The binder, a nanobody, covers a surface of helices and loops on a DUF4262 domain-containing protein from Paenibacillus. All structures and binding outcomes here are computed predictions, and none comes from an assay.

Target sequence: MQNRLKQVQEFKEKCIQKYGFYVDLAPSEGKDQCNYHTHGVLESFGHLDLQIVFPIDPKIAGALFHSVVDEIRKGQVFQAGVEYFGMVADPNMPMIFKEVWETDRKVLRMLIPDRKGIVPGKQGCDPVFDVQWRE

Starting binder sequence: QVQLAESGGGLVQPGGSLRLSCSASGGFRFIYTVGWYRQAPGKQRELVASIEIYGDGETNYADSVKGRFTISRDNVEKRVYLEMNNLKPEDTAVYYCNAKSMYNDYWGQGTQVTVSS

Predicted starting complex, target first:
């Protein structure tokens, strides 16, 4: 048990050194959705840390976070309510962001579009995806 | 749509080597796993090797190719390679690049590898 905690902490430190951030899966009592957070994006790049509240594989969440942070490193500042293209593998599918408060900090939630390219919060979004708009 | 381009196939003698290359439109952005699959005549397509694009870059290999094949990624060239050494006749197949994203799997057109004397 102690060796796992030490290995986890060392991995987080390594990620900060290599990428400027790490990803954590927060506990989600009573929820059936994952809650992924970045840590370090604010300190490393001056941009809000990011969140995904969608039940996806950690590898997929990681790919999304790393790809978005790559754009942040290039100078992109993501703003809530604005549609951004090229943020998923299909360059014609939009992504939108929502500011939310999590525990003791503000983060920018990445709202993953449905398979038709309709973002959560817009009319016609698949209900499975649209729940990401939740408080 | 992500489009994959494969290269490096060909005819080689047993014991020889080939290096396959795969590139993607958009340079594998938002792709989380890239793999090489192969299909021999009359057989089902099987995984040969895969690599995680982000994180620790974890690799996986089919037992039949362990120690002979190496999958790798070149971040500068934005390509994924399959280096195939000590090739055997049973490695003869069409080799396909596969890229996995959140919504879809993407497949290349395939490149023929033939190992024959």
């Amino acid at each position: 048990m102690q060796n796992r905690l030490k290995q986890v902490q060392e991995f987080k430190e390594k990620c900060i050194q290599k990428y400027g951030f790490y990803v954590d899966l927060a506990p989600s009592e009573g929820k059936d959705q994952c809650n992924y957070h970045t840590h370090g994006v604010l300190e490393s790049f001056g941009h809000l840390d990011l969140q995904i509240v969608f039940p996806i594989d950690p590898k997929i969440a990681g790919a999304l976070f790393h790809s978005v942070v790559d754009e942040i490193r290039k100078g992109q500042v993501f703003q809530a309510g604005v549609e951004y293209f090229g943020m998923v593998a299909d360059p014609n599918m939009p992504m939108i962001f929502k500011e939310v408060w999590e525990t003791d900090r503000k983060v920018l939630r990445m709202l993953i579009p449905d398979r038709k390219g309709i973002v959560p919060g817009k009319q016609g979004c698949d209900p499975v995806f649209d729940v990401q708009w939740r408080e | 749509q992500v489009q994959l381009a494969e290269s490096g196939g060909g005819l080689v003698q047993p014991g020889g080597s080939l290096r396959l290359s795969c590139s993607a439109s958009g340079g594998f952005r938002f792709i989380y796993t890239v793999g090489w699959y192969r299909q021999a005549p009359g057989k089902q397509r099987e995984l040969v090797a895969s690599i995680e694009i982000y994180g620790d870059g974890e690799t996986n290999y089919a037992d039949s190719v362990k120690g002979r094949f190496t999958i790798s990624r070149d971040n500068v060239e934005k390509r994924v390679y399959l280096e195939m050494n000590n090739l055997k006749p049973e490695d003869t197949a069409v080799y396909y690049c596969n890229a996995k994203s959140m919504y879809n799997d993407y497949w290349g057109q395939g490149t023929q590898v033939t190992v024959s004397s």

Numbering runs sequentially along each chain, with no antibody scheme. The target surface includes a helix from K59 to E71, a loop from G86 to M95 and another from I112 to R115. Each trial mutates the parent sequence, meaning the best design so far, and is compared with it.

Q: Binder D56, in CDR2, only grazes target F11. Would the D56→M variant be expected to outcompete the starting binder for the target?

A: Yes, it is predicted to, and it becomes the parent sequence. M56 rests against target F11, probably because a flexible, nonpolar side chain suits an aromatic ring better than a carboxylate does.

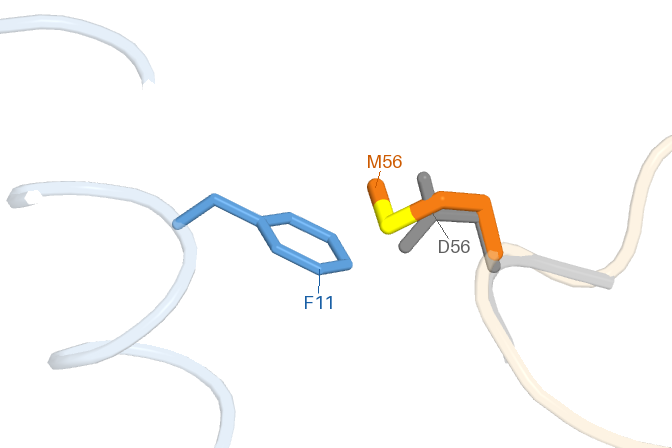
Binder D56→M is shown beside target F11, with the old side chain gray, the new one orange and the target blue. The close-ups each come from a single predicted structure, whose polar contacts are dashed; a bond that most other predictions lack is treated as absent in the text.

Q: Binder R29, in CDR1, forms a salt bridge with target E71 and a hydrogen bond to the target's G86 backbone. In CDR2, E52 pairs with target K59, and the G55 backbone hydrogen-bonds to target Y19. What happens to predicted affinity when R29→V, E52→A and G55→E are introduced together?

A: Predicted affinity falls sharply, so the parent sequence stays. No reliable binding pose emerges. Removing the charge pairs or stiffening the glycine position could be responsible, but the effects cannot be separated.

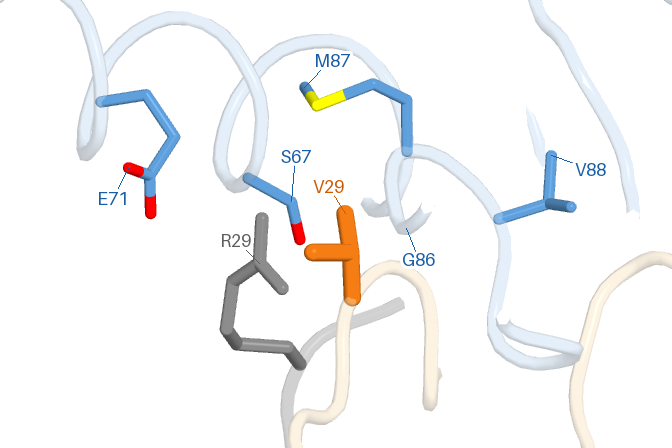
Binder R29→V is overlaid on the parent's pose near target S67, E71 and G86.

Q: Binder N104, in CDR3, makes no lasting contact with the target. True or false: N104→G is predicted to weaken binding.

A: True, modelled binding becomes much weaker, and the variant is set aside. Its placement on the target is uncertain. The contacts do not explain this, though glycine may loosen the loop in this sequence.

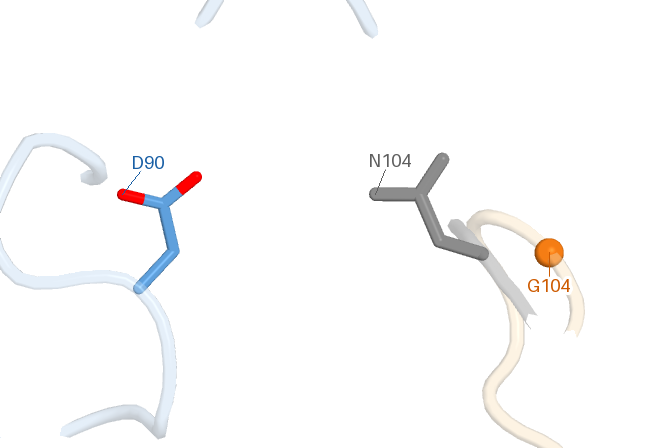
Binder N104→G is shown with target D90.

Q: Binder Y54, in CDR2, lies against target A63 and H66 and hydrogen-bonds to target S67. Is Y54→F a predicted gain-of-affinity mutation?

A: No, it greatly reduces computed affinity and is dropped. The variant has no dependable pose. Phenylalanine keeps the ring and lacks only the hydroxyl, which suggests that the bond to target S67 helps seat CDR2 on the helix.

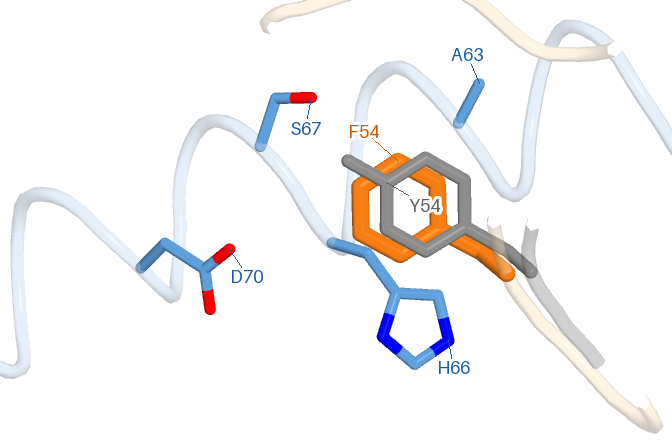
Binder Y54→F is shown with target A63, H66, S67 and D70.

Q: Binder F30, in CDR1, nestles among target L64, S67 and G86 through A89. In CDR3, Y103 touches target V88, M93, P113 and R115, hydrogen-bonding with P113 and R115, while Y106 leans on target A89. Are F30→L, Y103→D and Y106→D together expected to be affinity-enhancing or affinity-reducing?

A: They are expected to be strongly reducing, and the parent sequence stands. No trustworthy pose is found. Replacing rings with smaller or charged groups probably costs nonpolar packing, although no single mutation can be blamed.

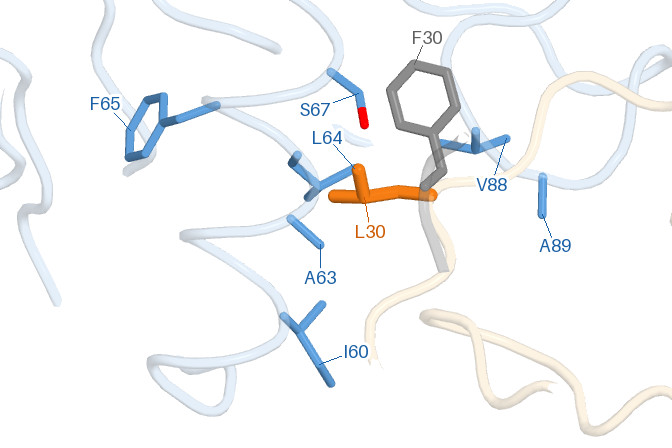
Binder F30→L is overlaid on the parent's pose near target L64, S67, V88 and A89.

Q: Binder S101, in CDR3, just brushes target A89. Would the S101→K variant be expected to outcompete the parent sequence?

A: Yes, by a wide predicted margin, so K101 joins M56 in the parent sequence. The lysine lies along target V88, hydrogen-bonds to the target's G86 backbone and forms a salt bridge with target D90. Its long nonpolar stem and charged tip seem to match this loop's mixed chemistry.

Elsewhere, binder V2 gains a backbone hydrogen bond to target D90, and binder M102 reaches target V88. The improvement comes even though binder R29 loses its bond to target G86, binder F30 leaves target V88 and A89, and binder K78 approaches the like charge of target K74.

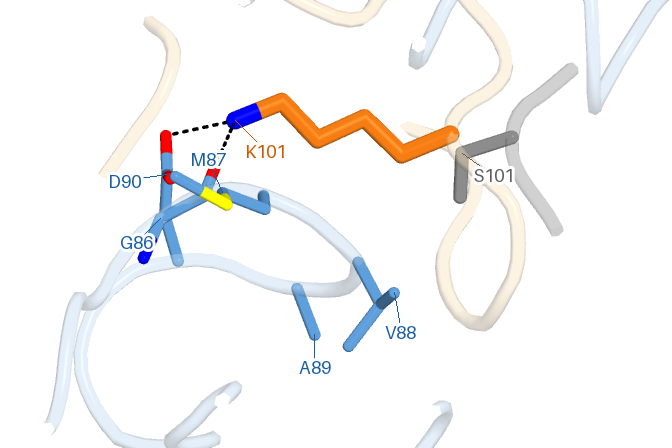
Binder S101→K is shown with the target loop from G86 to D90.

Q: Binder Y54 still touches target A63 and H66 and bonds to target S67. What happens to predicted affinity when Y54→R is introduced?

A: Predicted affinity falls, and tyrosine stays. The binder shifts, bringing R54 against target A89. Binder F30 moves from target L64 to A89, D90 and P91, and binder R29 loses its salt bridge. Like the phenylalanine result, this suggests that the helix favors a ring bearing a hydroxyl.

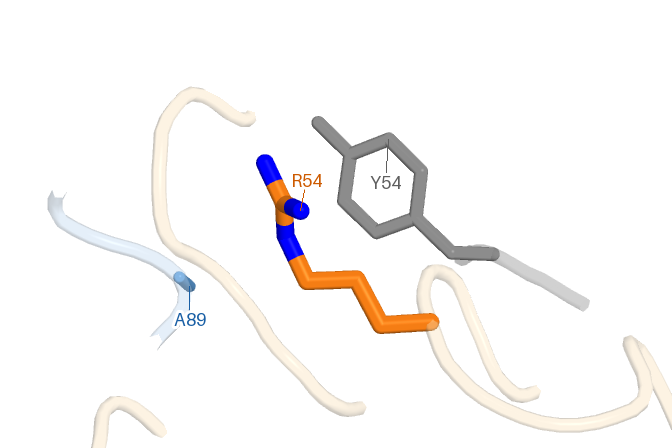
Binder Y54→R is shown near target A89, with the parent overlaid on the new pose.

Q: Binder M102, in CDR3, sits in a hydrophobic patch formed by target I56, I60, V88 and I112. True or false: M102→L is predicted to weaken binding.

A: True, computed binding is far weaker, and the variant is discarded. Its pose is unresolved. Both side chains are nonpolar, so shape may be the issue: with the surrounding loops as they are, branched leucine may fit less easily than flexible methionine.

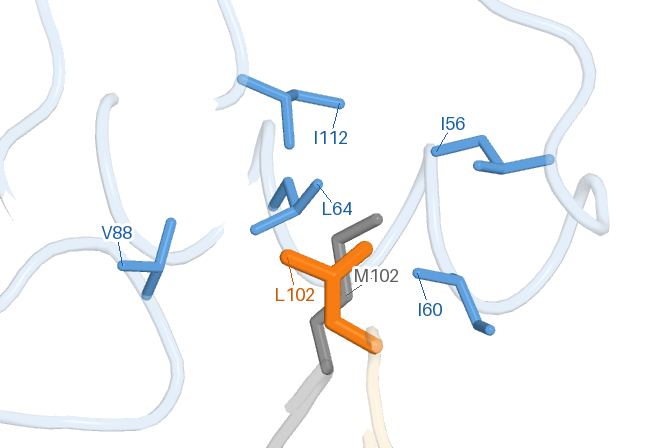
Binder M102→L is shown among target I56, I60, L64, V88 and I112.

Q: Binder K101 engages the target's G86 backbone, V88 and D90. Is K101→Y a predicted gain-of-affinity mutation?

A: No, modelled affinity drops steeply, and lysine is retained. Y101 touches target V88 and A89 and hydrogen-bonds to the A89 backbone, but lysine's bonds to target G86 and D90 vanish, as does the bond from binder V2 to target D90. Regained contacts, including binder R29 with target G86 and binder F30 with target V88, apparently do not compensate.

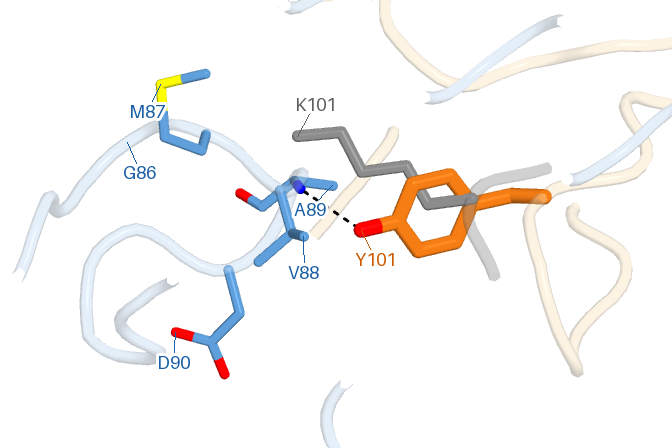
Binder K101→Y is shown with target G86 through D90.

Q: Binder R29 pairs with target E71, binder F30 touches target L64, S67, V68, E71 and M87, and binder M56 now has no stable target contact. Are R29→W, F30→L and M56→L together expected to enhance or reduce affinity?

A: They are expected to reduce it greatly, and none is kept. The variant cannot be placed reliably. Both trials containing F30→L fare badly, hinting that the ring matters, but neither isolates it.

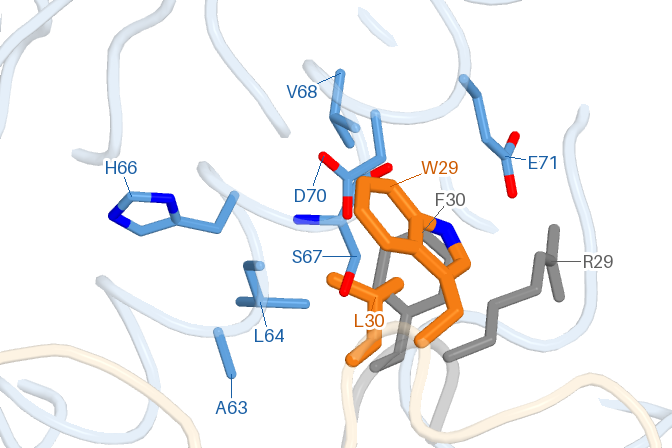
Binder F30→L and R29→W are overlaid on the parent's pose near target L64, S67, V68 and E71.

Q: Binder T33, in CDR1, makes only glancing contact with target K59. Would the T33→S variant be expected to outcompete the parent sequence?

A: Plausibly not; they look evenly matched in the prediction, and threonine stays. S33 has no persistent target contact, so the missing methyl group probably contributes little.

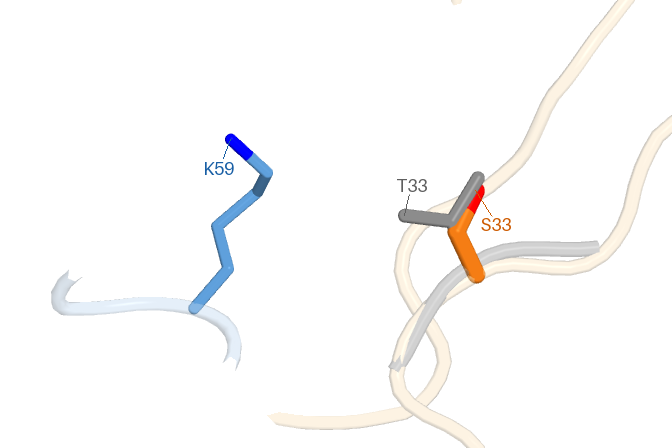
Binder T33→S is shown with target K59.

Q: Binder K101 lies along target V88, with its tip bonded to target G86 and D90. What happens to predicted affinity when K101→M is introduced?

A: Predicted affinity falls, leaving the parent sequence unchanged. M101 only skims target A89, and the pose moves. Binder R29 picks up target S67 and G86, while binder F30 loses target L64 and its backbone bond to target S67. Methionine resembles lysine's stem without the amino group, so that polar tip probably helps position the binder.

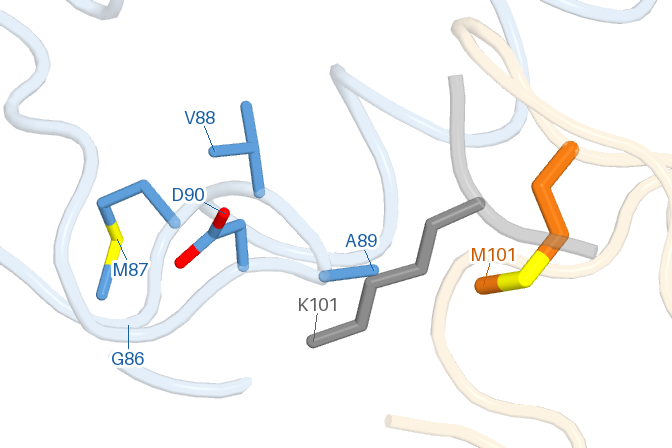
Binder K101→M is shown with target G86 through D90.

Q: Binder Y54 meets target A63, H66 and S67. Binder Y103 touches target V88, M93 and P113 through R115, with hydrogen bonds to the V88 and P113 backbones, and binder Y106 bonds to the target's D90 backbone. True or false: Y54→S, Y103→W and Y106→D together are predicted to weaken binding.

A: True, predicted binding is much weaker, and the tyrosines remain. No convincing pose results. Serine is probably too short to replace tyrosine, tryptophan may be too bulky, and aspartate could repel target D90, but their individual costs are unknown.

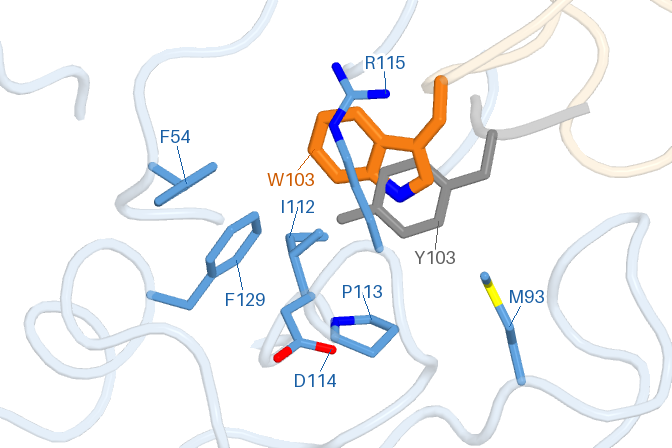
Binder Y103→W is shown with target M93, P113, D114, R115 and F129.

Q: Binder I31, in CDR1, scarcely reaches target A63. Is I31→V a predicted gain-of-affinity mutation?

A: No, it sharply reduces computed affinity and is not adopted. The pose becomes uncertain. So faint a contact does not explain the loss; isoleucine may instead support the shape of CDR1.

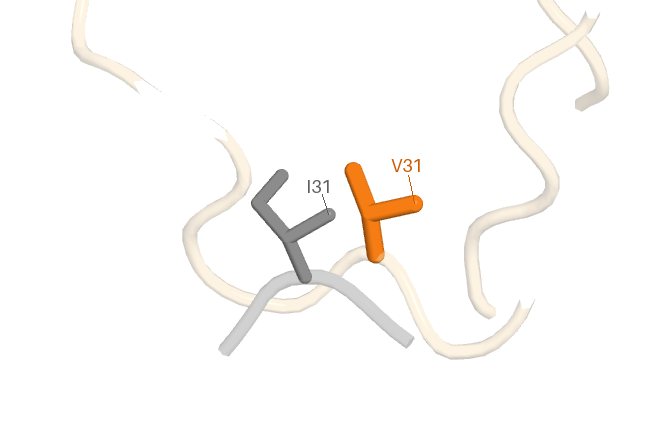
Binder I31→V is shown with no target residue close enough to draw.

Q: Binder M102 rests among target I56, I60, V88 and I112. Is M102→R expected to be affinity-enhancing or affinity-reducing?

A: It is expected to be strongly reducing, so the parent sequence holds. There is no reliable pose, but the likely problem is placing a charge among hydrocarbon side chains that cannot replace the water around it.

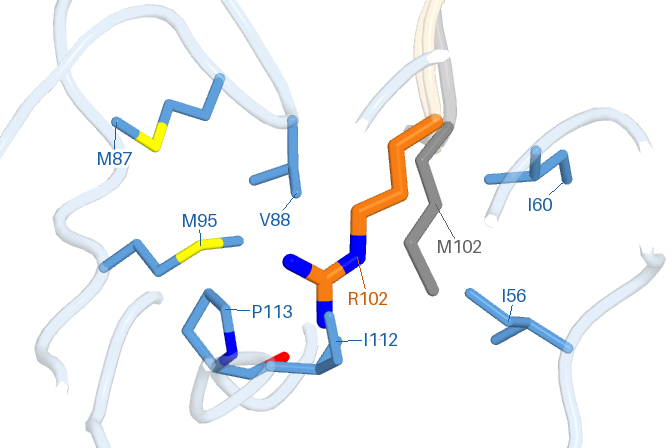
Binder M102→R is overlaid on the parent's pose near target I56, I60, V88 and I112.

Q: Binder R29 forms a salt bridge with target E71, binder M102 occupies the patch of target I56, I60, V88 and I112, and binder N104 now rests on target A89. Would a variant with R29→S, M102→L and N104→G be expected to outcompete the parent sequence?

A: Yes, it is predicted to bind better, and all three mutations are carried forward. S29 only grazes target S67 and E71, and G104 hardly meets target A89. L102 touches target I60, V88 and I112 and forms a backbone-to-backbone hydrogen bond with target A89. Binder K101 and Y106 also settle against A89, with Y106 bonding to its backbone. Binder K101 and V2 lose their bonds to target D90, and binder K78 no longer sits close to target K74.

M102→L alone does badly on this same parent, as does N104→G on an earlier one, so their effects appear to depend on context. Together the mutations may let CDR3 reseat around target A89, but none can take sole credit.

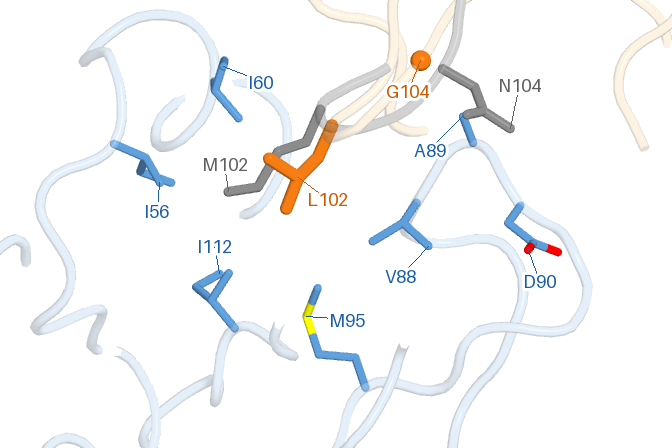
Binder M102→L and N104→G are shown with target I60, V88, A89, D90 and I112.

This variant is the best design overall, with far better predicted binding than the start. It carries R29→S, D56→M, S101→K, M102→L and N104→G.

Final binder sequence: QVQLAESGGGLVQPGGSLRLSCSASGGFSFIYTVGWYRQAPGKQRELVASIEIYGMGETNYADSVKGRFTISRDNVEKRVYLEMNNLKPEDTAVYYCNAKKLYGDYWGQGTQVTVSS

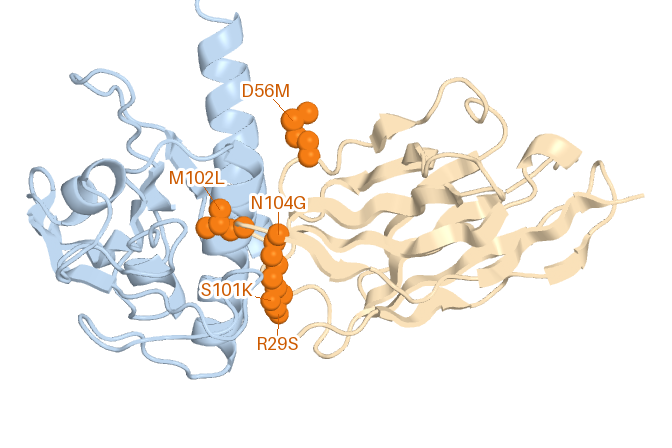
The whole final complex is shown with the target pale blue, the binder pale orange and side chains that differ from the start as orange spheres.

Along the target helix, the predictions favor aromatic side chains. Binder F30 lies against target L64, S67, V68 and nearby M87, and binder position 54 prefers tyrosine, with its ring on target A63 and H66 and its hydroxyl bonded to S67. Binder Y32 and E52 cover target K59, although neither is tested alone.

At the target loops, the predictions favor packing combined with hydrogen bonds to the backbone. Binder position 101 does best with lysine, whose bond to target G86 persists even when its salt bridge is gone. Position 102 suits a nonpolar side chain against target I60, V88 and I112: methionine, or leucine when accompanied by binder S29 and G104. Binder tyrosines 103 and 106 both pack and hydrogen-bond, at target P113 and A89 respectively.

The predictions disfavor arginine at binder position 102, losing the hydroxyl at 54 or the amino group at 101, shortening I31, and replacing several interface aromatics at once. They also favor judging mutations in combination, since one that hurts alone can belong to a better design.